Antibody design against a bacterial phage tail assembly protein

Target sequence (its residues carry no prefix): MKESIQEIKLSEPLQFGTERIETLTFRKAKAKDFREMPITPNVGDLLNVAAKLTAQPYSVIDMLSPKDMAEVMKILGELMGDGPETGVKL

Starting antibody Fv (heavy chain H: and light chain L:, each numbered sequentially): VH: QVQLVQSGAEVKKPGSSVKVSCKASGGTLDNYFVGWVRQAPGQGLEWVGSVIVFFDDTNYARKFQGRVTITADKSSNIAYMELTSLRFEDTAVYYCARGYPDGVRVRGKSRGREMTVWGQGTTVTVSS VL: QSALTQPPSASGSPGQSVTISCTGTYNDVELINRISWYQQHAGKVPKLMIFEVSNRPSGVPDRFSGSKSGNTASLTVSGLQAEDEADYYCSSYDINDERFVFGGGTKLTVL

In silico complex, binder last:
């Protein structure tokens, strides 16, 4: 059974040259996406994973609004097995 | 207008290697992916592999795994495909193509990795 | 075997409509949702005709249309013209496997 593709529609579209990015589409995470993850990751390390999973450059991901960034972090948690909760699980 | 110009035709012996180049002009490869597609004489289109240029993130078709290397040099705006251990059945025209990243909206239409700009093709002939 | 199956040939007379199918071998609806269609005249490079099932790039005539139903995408060429005689390929991208696939191609003959 194939899993559904995770997408978000951005509340604030991102600039891409003369064009706009209005959605981010996430592939499943794989071990390769974490090869350079430090023992104590920061928000930037997580945004780097998001850039890989959405196939977007850092410069595009860096322009995410705070609202859209929160949605990205929620999806990352789900893809990495944290689920949609606010991080209460341990 | 983005154009992709590929290196010229090659005649190679079995067991050798070939490296095909694909240079972009009038635009960049940096924020895009580059796909490589081949077509043997009288046959259909066959995907060889691709690279997401910014991440240097490559994926290859299973039948080419271990024999193909795809690279890109974003500063020179050139992508490469190298195929090793050549066989007679590798005789084909090899195309490069550039695709939009997922989620890009161009003139009100969503894009998703379709190959919008194609190079002219490079004929590789494997002959003894 | 390709994950996308096309009929090897199709034909029609000038002015008629022809529909070319592209069916997922493994019943993969997500693969069908990202179908593109390419036209290739003999000896020429492929040209994108349809992307994301039903969208036309700028410069592609509106007599080319795409649709899907279930596990099948379709390319319809209406008002068939002699220059439409070409090979047509469906293609898709599996986001999770990060792999492209092409159908085997359909040779369209204008009678």
């Amino acid at each position: 059974m194939k899993e559904s593709i995770q997408e978000i529609k951005l509340s604030e579209p991102l600039q891409f040259g003369t064009e706009r990015i209005e959605t981010l589409t996430f592939r499943k995470a794989k071990a390769k996406d974490f090869r350079e993850m430090p023992i104590t990751p920061n928000v930037g390390d997580l945004l780097n994973v998001a850039a890989k999973l959405t196939a977007q450059p850092y410069s595009v991901i860096d322009m995410l609004s705070p609202k859209d960034m929160a949605e990205v972090m929620k999806i990352l948690g789900e893809l990495m097995g944290d689920g949609p909760e606010t991080g209460v699980k341990l | 207008q983005v154009q992709l110009v590929q290196s010229g035709a090659e005649v190679k012996k079995p067991g050798s290697s070939v490296k095909v180049s694909c240079k972009a002009s009038g635009g960049t490869l940096d924020n895009y992916f580059v796909g490589w597609v081949r077509q043997a004489p009288g046959q259909g289109l066959e995907w060889v592999g691709s690279v997401i240029v910014f991440f240097d993130d490559t994926n290859y078709a299973r039948k080419f795994q271990g024999r193909v290397t795809i690279t890109a040099d974003k500063s020179s705006n050139i992508a490469y495909m190298e195929l090793t251990s050549l066989r007679f059945e590798d005789t084909a025209v090899y195309y490069c193509a550039r695709g939009y990243p997922d989620g890009v909206r161009v003139r009100g239409k969503s894009r998703g990795r379709e190959m919008t700009v194609w190079g002219q093709g490079t004929t590789v002939t494997v002959s003894s | 075997q390709s994950a996308l199956t096309q009929p090897p040939s199709a034909s029609g007379s000038p002015g008629q409509s022809v529909t070319i199918s592209c069916t997922g071998t493994y019943n993969d609806v997500e693969l069908i949702n990202r179908i593109s269609w390419y036209q290739q005249h003999a000896g020429k490079v492929p040209k994108l005709m349809i992307f994301e099932v039903s969208n036309r790039p700028s410069g592609v005539p509106d007599r080319f249309s795409g649709s899907k139903s279930g596990n099948t995408a379709s390319l319809t060429v209406s008002g068939l013209q002699a220059e439409d005689e070409a090979d047509y390929y469906c293609s898709s991208y599996d986001i999770n496997d990060e792999r492209f696939v092409f159908g085997g191609g359909t040779k369209l003959t204008v009678l």

All structures and binding changes described here are computer predictions, not laboratory measurements.

1. The first candidate carries the swap H:Phe55→Glu in CDR-H2, where the phenyl ring rests against the target's Ala51, Lys52, Ala55, Gln56 and Tyr58. Computed binding goes down sharply, and the starting design remains the parent. No reliable pose emerges, but a charged carboxylate is probably a poor substitute for a ring against these side chains and their backbone.

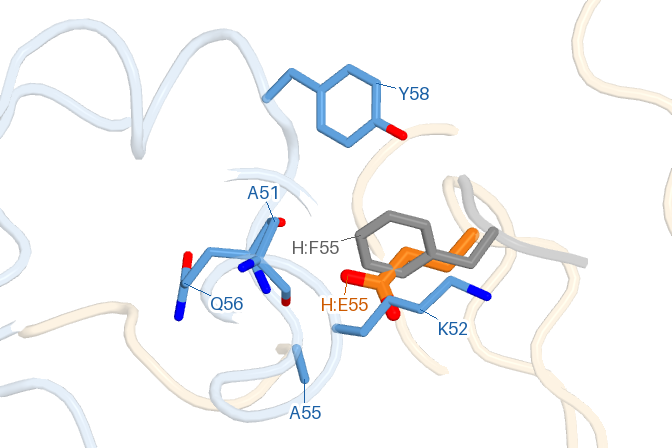
H:Phe55→Glu, overlaid on the parent's pose near Ala51, Lys52 and Tyr58, with the old side chain gray, the new one orange and target residues blue. Here and below, any dashes link polar atoms that lie close in one sampled model; the discussion ignores those that don't recur across predictions.

2. L:Arg34→Tyr changes a CDR-L1 residue that only grazes Ile5 and Thr25. The candidate scores below the parent and is dropped. Its placement on the target is uncertain, and the arginine's faint contacts do not explain the loss.

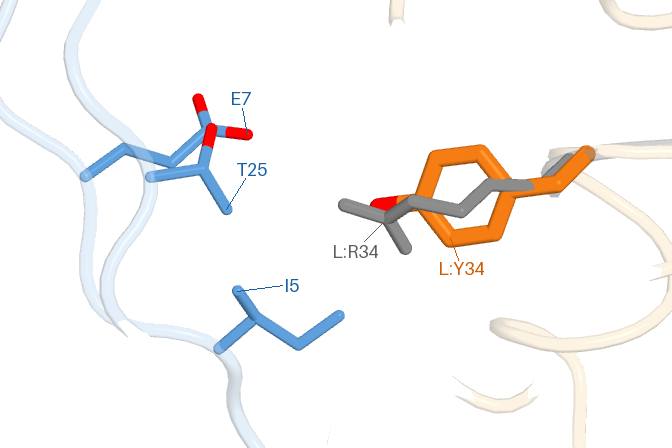
L:Arg34→Tyr beside target Ile5, Glu7 and Thr25.

3. In CDR-L3, L:Ile95→Leu alters a side chain lying against Ile5 and Arg27. The prediction is essentially unchanged, so the parent stays. Leucine keeps both contacts, suggesting that either branching pattern supplies the nonpolar bulk this spot uses.

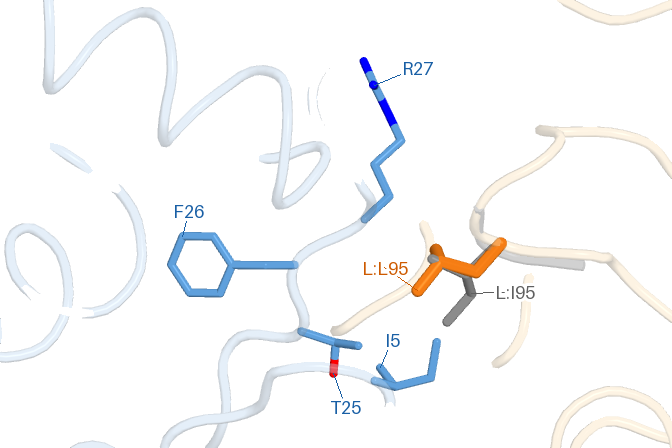
L:Ile95→Leu with target Ile5 and Arg27.

4. H:Phe55→His again replaces the ring that meets Ala51, Lys52, Ala55, Gln56 and Tyr58. The modelled interface improves, and this candidate becomes the parent. Histidine still leans on Ala51, Lys52 and Tyr58, and adds hydrogen bonds to the backbone of Ala51 and Gln56. A compact ring with polar nitrogens likely suits this junction of helix and loop because it can both pack and satisfy exposed backbone groups.

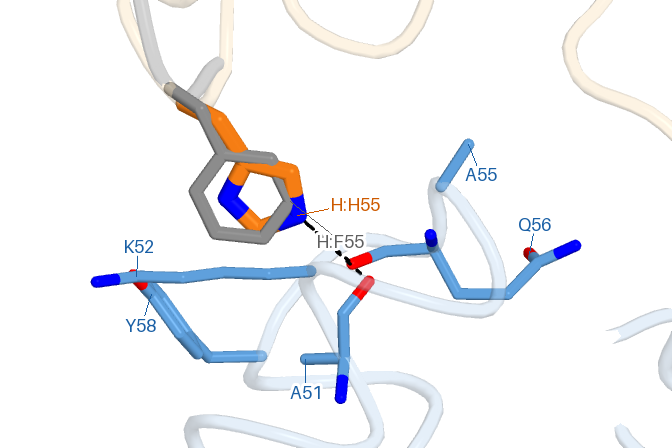
H:Phe55→His among target Ala51, Lys52, Ala55, Gln56 and Tyr58.

5. H:His55→Thr puts a short, branched alcohol in place of that ring and its backbone hydrogen bonds. It comes out behind in the prediction, and histidine is kept. Threonine reaches only Tyr58, apparently being too short to span the site. Elsewhere, H:Tyr32 leaves Phe16, and H:Asp57 sits near the like charge of Asp33.

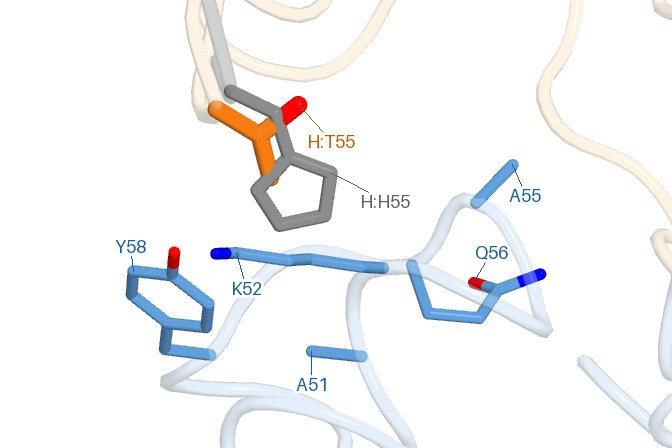
H:His55→Thr near target Ala51, Gln56 and Tyr58.

6. The swap H:Val106→His falls in CDR-H3, where valine touches Glu19 on a target strand. Computed binding holds level, and the swap is not adopted. Histidine keeps the contact and adds a hydrogen bond to Glu19. Such a bond may gain little if it merely replaces one to water.

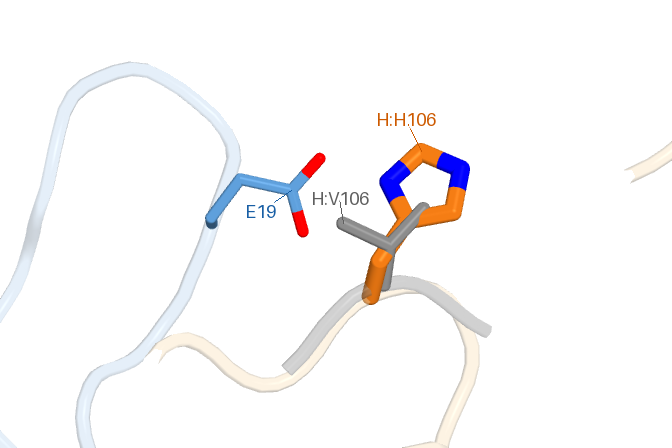
H:Val106→His next to target Glu19.

7. H:His55→Asn offers an amide in place of the ring that bonds to Ala51 and Gln56 and lies against Lys52 and Tyr58. This candidate scores far below the parent and is discarded. Asparagine only brushes Lys52. Although it can mimic some of histidine's hydrogen bonding, it makes neither bond here, so polarity without the ring seems insufficient.

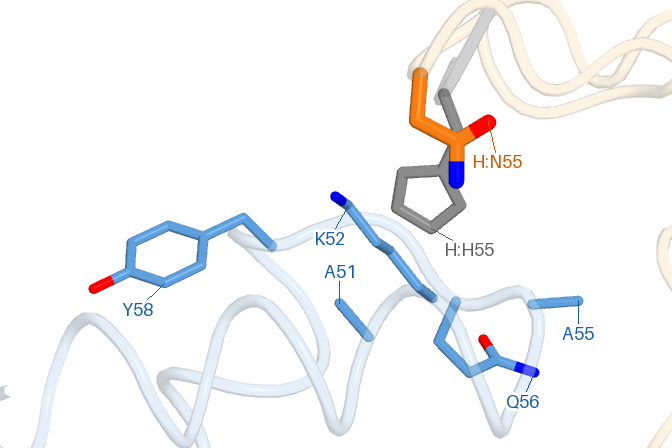
H:His55→Asn near target Ala51, Lys52 and Gln56.

8. Three CDR-H3 swaps come together: H:Pro101→Thr, H:Asp102→Gly and H:Gly103→Thr. In the parent, the proline contacts Phe16, the aspartate's backbone bonds to Gln56, and the glycine skims the strand from Arg20 to Thr23. The prediction barely moves, and none is carried forward. H:Thr101 now sits against Ala55 and bonds to its backbone, H:Gly102 has no stable contact, and H:Thr103 grazes Ile21 and Gln56. H:Asn31 loses Pro57 and H:Tyr32 loses Phe16, so gains and losses may cancel.

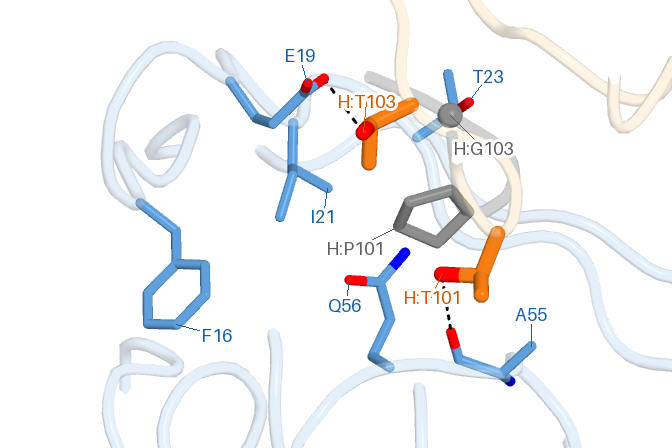
H:Pro101→Thr and H:Gly103→Thr near target Phe16, Ile21, Ala55 and Gln56.

9. L:Glu98→Asn removes a CDR-L3 carboxylate that forms salt bridges with Arg27, Lys30 and Lys32. The modelled interface deteriorates badly, and the glutamate stays. Asparagine retains only a faint contact with Arg27. Shorter and neutral, it presumably can neither reach across this basic cluster nor balance its charge.

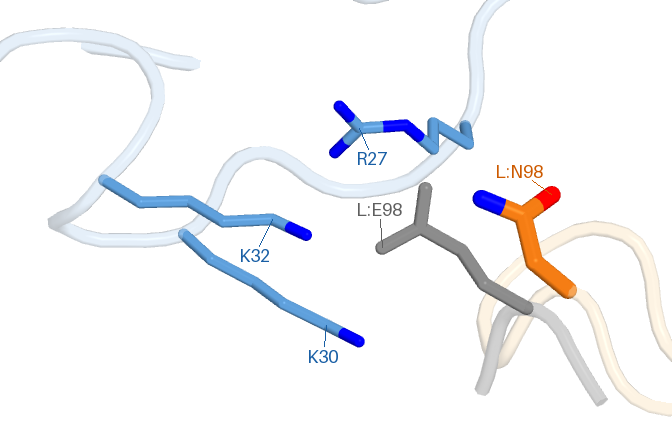
L:Glu98→Asn facing target Arg27, Lys30 and Lys32.

10. H:Tyr32→Phe takes the hydroxyl off a CDR-H1 ring that lies against Phe16. The candidate ties with the parent, which is retained. Phenylalanine makes the same contact, so the hydroxyl appears dispensable.

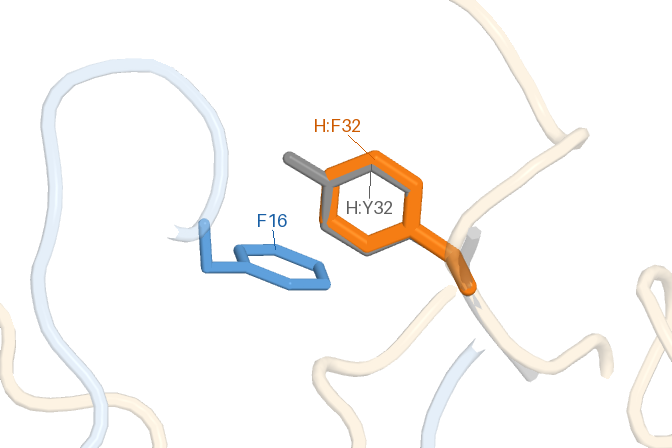
H:Tyr32→Phe beside target Phe16.

11. In CDR-H2, H:Phe54→Leu replaces a ring covering the target loop of Ala55, Gln56 and Pro57. Computed binding goes down steeply, and the swap is rejected. Leucine touches only Pro57. Being hydrophobic is apparently not enough, and a broad, flat face probably fits this loop better.

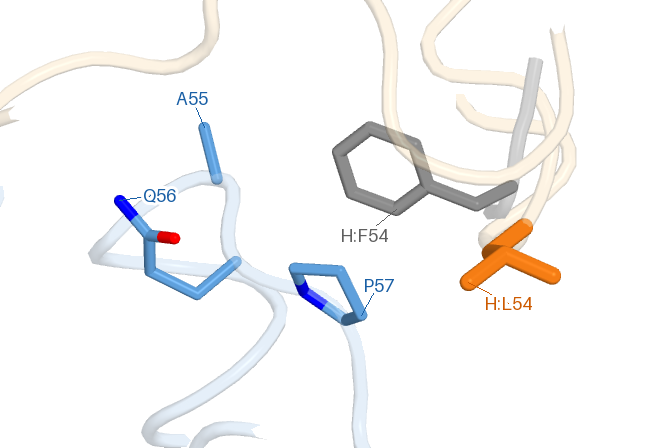
H:Phe54→Leu at target Ala55, Gln56 and Pro57.

12. H:Asn59→Gln lengthens a CDR-H2 amide that lies at the edge of contact with Lys32. The prediction shows no real difference, and the parent stands. Glutamine is just as loosely engaged with Lys32, consistent with a peripheral position.

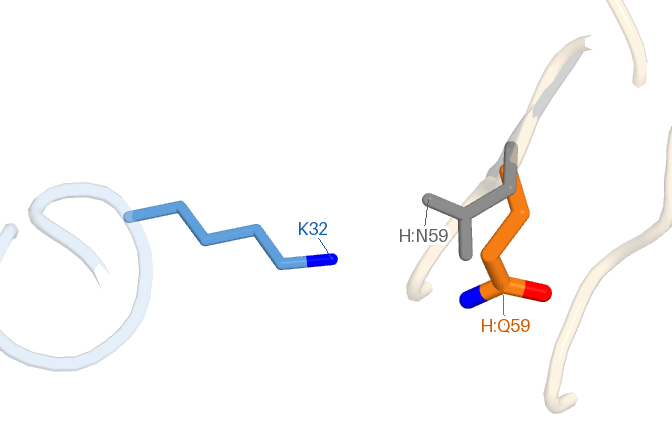
H:Asn59→Gln near target Lys32.

13. L:Asn96→Pro changes a CDR-L3 residue that rests on Lys28, bonds to that residue's backbone, and uses its own backbone to bond to Lys30. The candidate comes out far behind in the prediction and is set aside. Proline touches Ile5 and Lys28 and makes a backbone-to-backbone bond with Lys28, but the Lys30 bond is gone. L:Ile95 loses Ile5 and L:Glu98 loses its Lys32 salt bridge, while L:Asp97 gains one with Lys28 and H:Ile52 meets Ala55. Proline's rigid ring and missing backbone NH probably unsettle the loop.

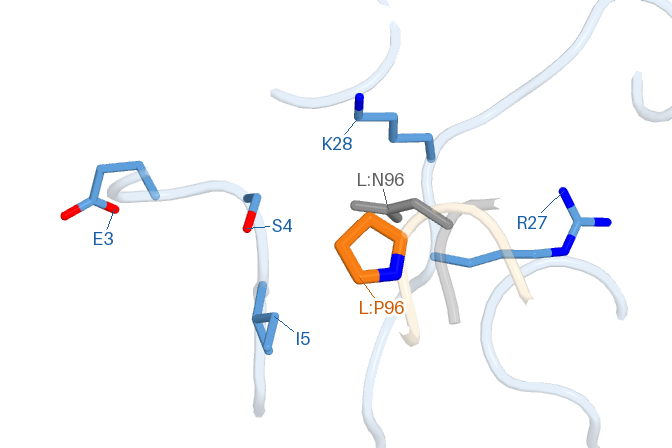
L:Asn96→Pro with target Ile5, Arg27 and Lys28.

14. This candidate combines H:Asp102→Gly, H:Gly103→Thr and H:Arg107→Asp in CDR-H3. Beforehand, the aspartate's backbone bonds to Gln56, the glycine skims Arg20 to Thr23, and the arginine grazes Glu19. It scores above the parent and takes its place, with all three swaps. H:Gly102 forms a backbone-to-backbone bond with Ala55, the backbone of H:Thr103 takes over the Gln56 bond, and H:Asp107 has no lasting contact. H:Tyr32, H:Pro101 and H:Val104 all leave Phe16. The loop seems to settle differently, but no single swap can be credited: candidate 8 shares two of them and shows no gain, though it also replaces H:Pro101.

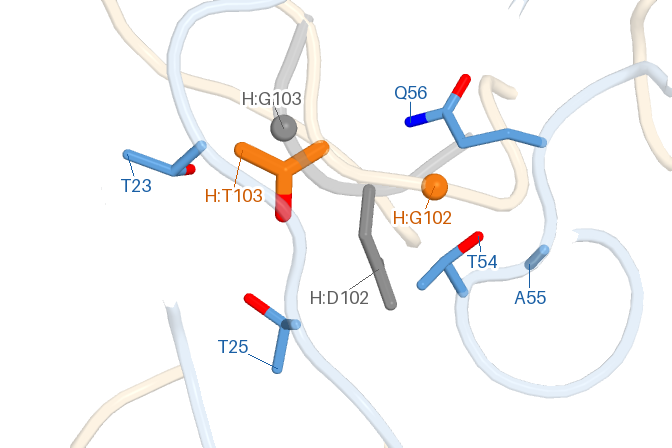
H:Asp102→Gly and H:Gly103→Thr near target Thr23, Thr25, Ala55 and Gln56.

15. H:Ile52→Phe enlarges a CDR-H2 side chain that only just reaches Ala55. The modelled interface deteriorates markedly, so isoleucine stays. The new ring contacts Ala55 and Gln56, but H:Phe54 loses both and meets Tyr58, and H:Thr103 loses its Gln56 bond. The added bulk likely displaces neighbours that were already well placed.

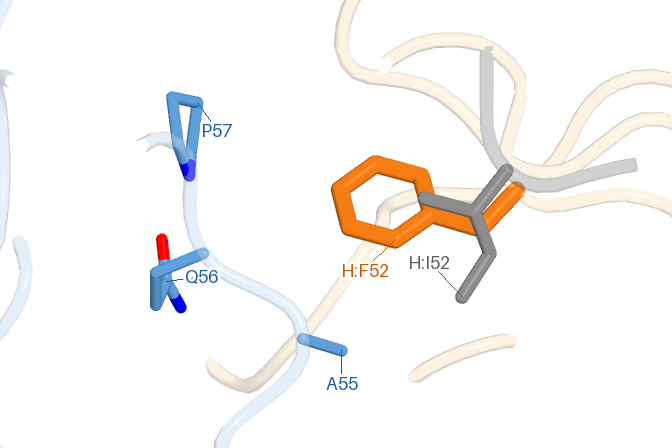
H:Ile52→Phe at target Ala55, Gln56 and Pro57.

16. H:Thr103→Asp changes the CDR-H3 residue whose backbone bonds to Gln56. Computed binding goes up, making this the new parent. Aspartate keeps that bond, nestles against Thr23 and Leu24, and hydrogen-bonds to Thr23 and to both the side chain and backbone of Thr25. H:Tyr100 also gains a contact with Ile21. The strand's hydroxyl and amide groups are good partners for a carboxylate, which probably outweighs repulsion from nearby Glu7.

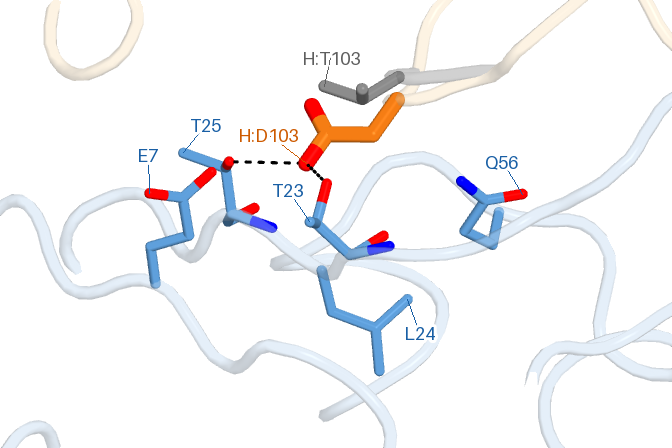
H:Thr103→Asp with target Glu7, Thr23, Leu24, Thr25 and Gln56.

17. H:His55→Tyr puts a larger polar ring where histidine bonds to the Ala51 and Gln56 backbone and contacts Ala51, Lys52 and Tyr58. In the prediction it comes out well behind, and histidine remains. Tyrosine reproduces all of those contacts, so they do not explain the drop. However, H:Tyr100 loses Ile21 and H:Asp103 no longer rests on Thr23 and Leu24, hinting that the longer side chain shifts the fit of CDR-H3.

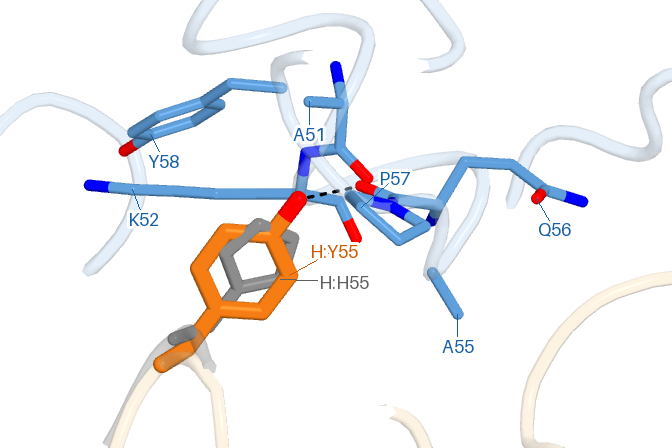
H:His55→Tyr among target Ala51, Lys52, Gln56 and Tyr58.

The best design overall is candidate 16, which has a confidently modelled interface and scores far above the start. It carries H:Phe55→His, H:Asp102→Gly, H:Gly103→Asp and H:Arg107→Asp.

Final sequence: VH: QVQLVQSGAEVKKPGSSVKVSCKASGGTLDNYFVGWVRQAPGQGLEWVGSVIVFHDDTNYARKFQGRVTITADKSSNIAYMELTSLRFEDTAVYYCARGYPGDVRVDGKSRGREMTVWGQGTTVTVSS VL: QSALTQPPSASGSPGQSVTISCTGTYNDVELINRISWYQQHAGKVPKLMIFEVSNRPSGVPDRFSGSKSGNTASLTVSGLQAEDEADYYCSSYDINDERFVFGGGTKLTVL

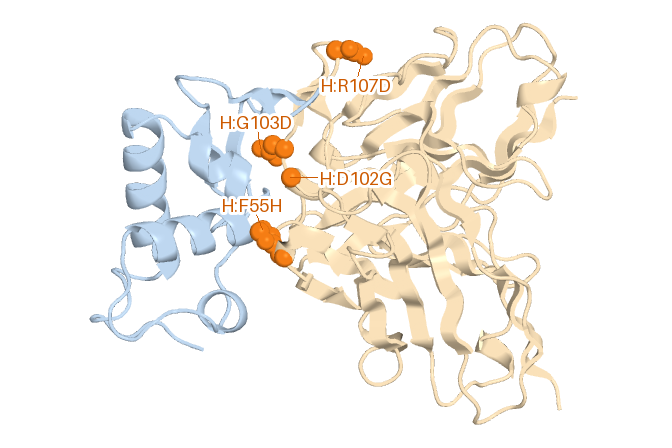
The final complex, with the target pale blue, the antibody pale orange and the side chains that differ from the start as orange spheres.

The predictions favor a binder that holds three areas of this target. From Ala51 to Tyr58, they favor a flat aromatic side chain at H:54 and a compact, hydrogen-bonding ring at H:55, where histidine beats every alternative tried. Along the Thr23 to Thr25 strand, they favor a short carboxylate at H:103, with the CDR-H3 backbone bonded to Ala55 and Gln56. At the basic stretch from Arg27 to Lys32, they favor glutamate at L:98 and asparagine at L:96, beside isoleucine or leucine at L:95.

The swaps tried at H:32, H:59 and H:106 make little computed difference. The changes to avoid, by these predictions, are glutamate, threonine, asparagine or tyrosine at H:55, leucine at H:54, a bulky ring at H:52, tyrosine at L:34, proline at L:96, and a short neutral side chain at L:98.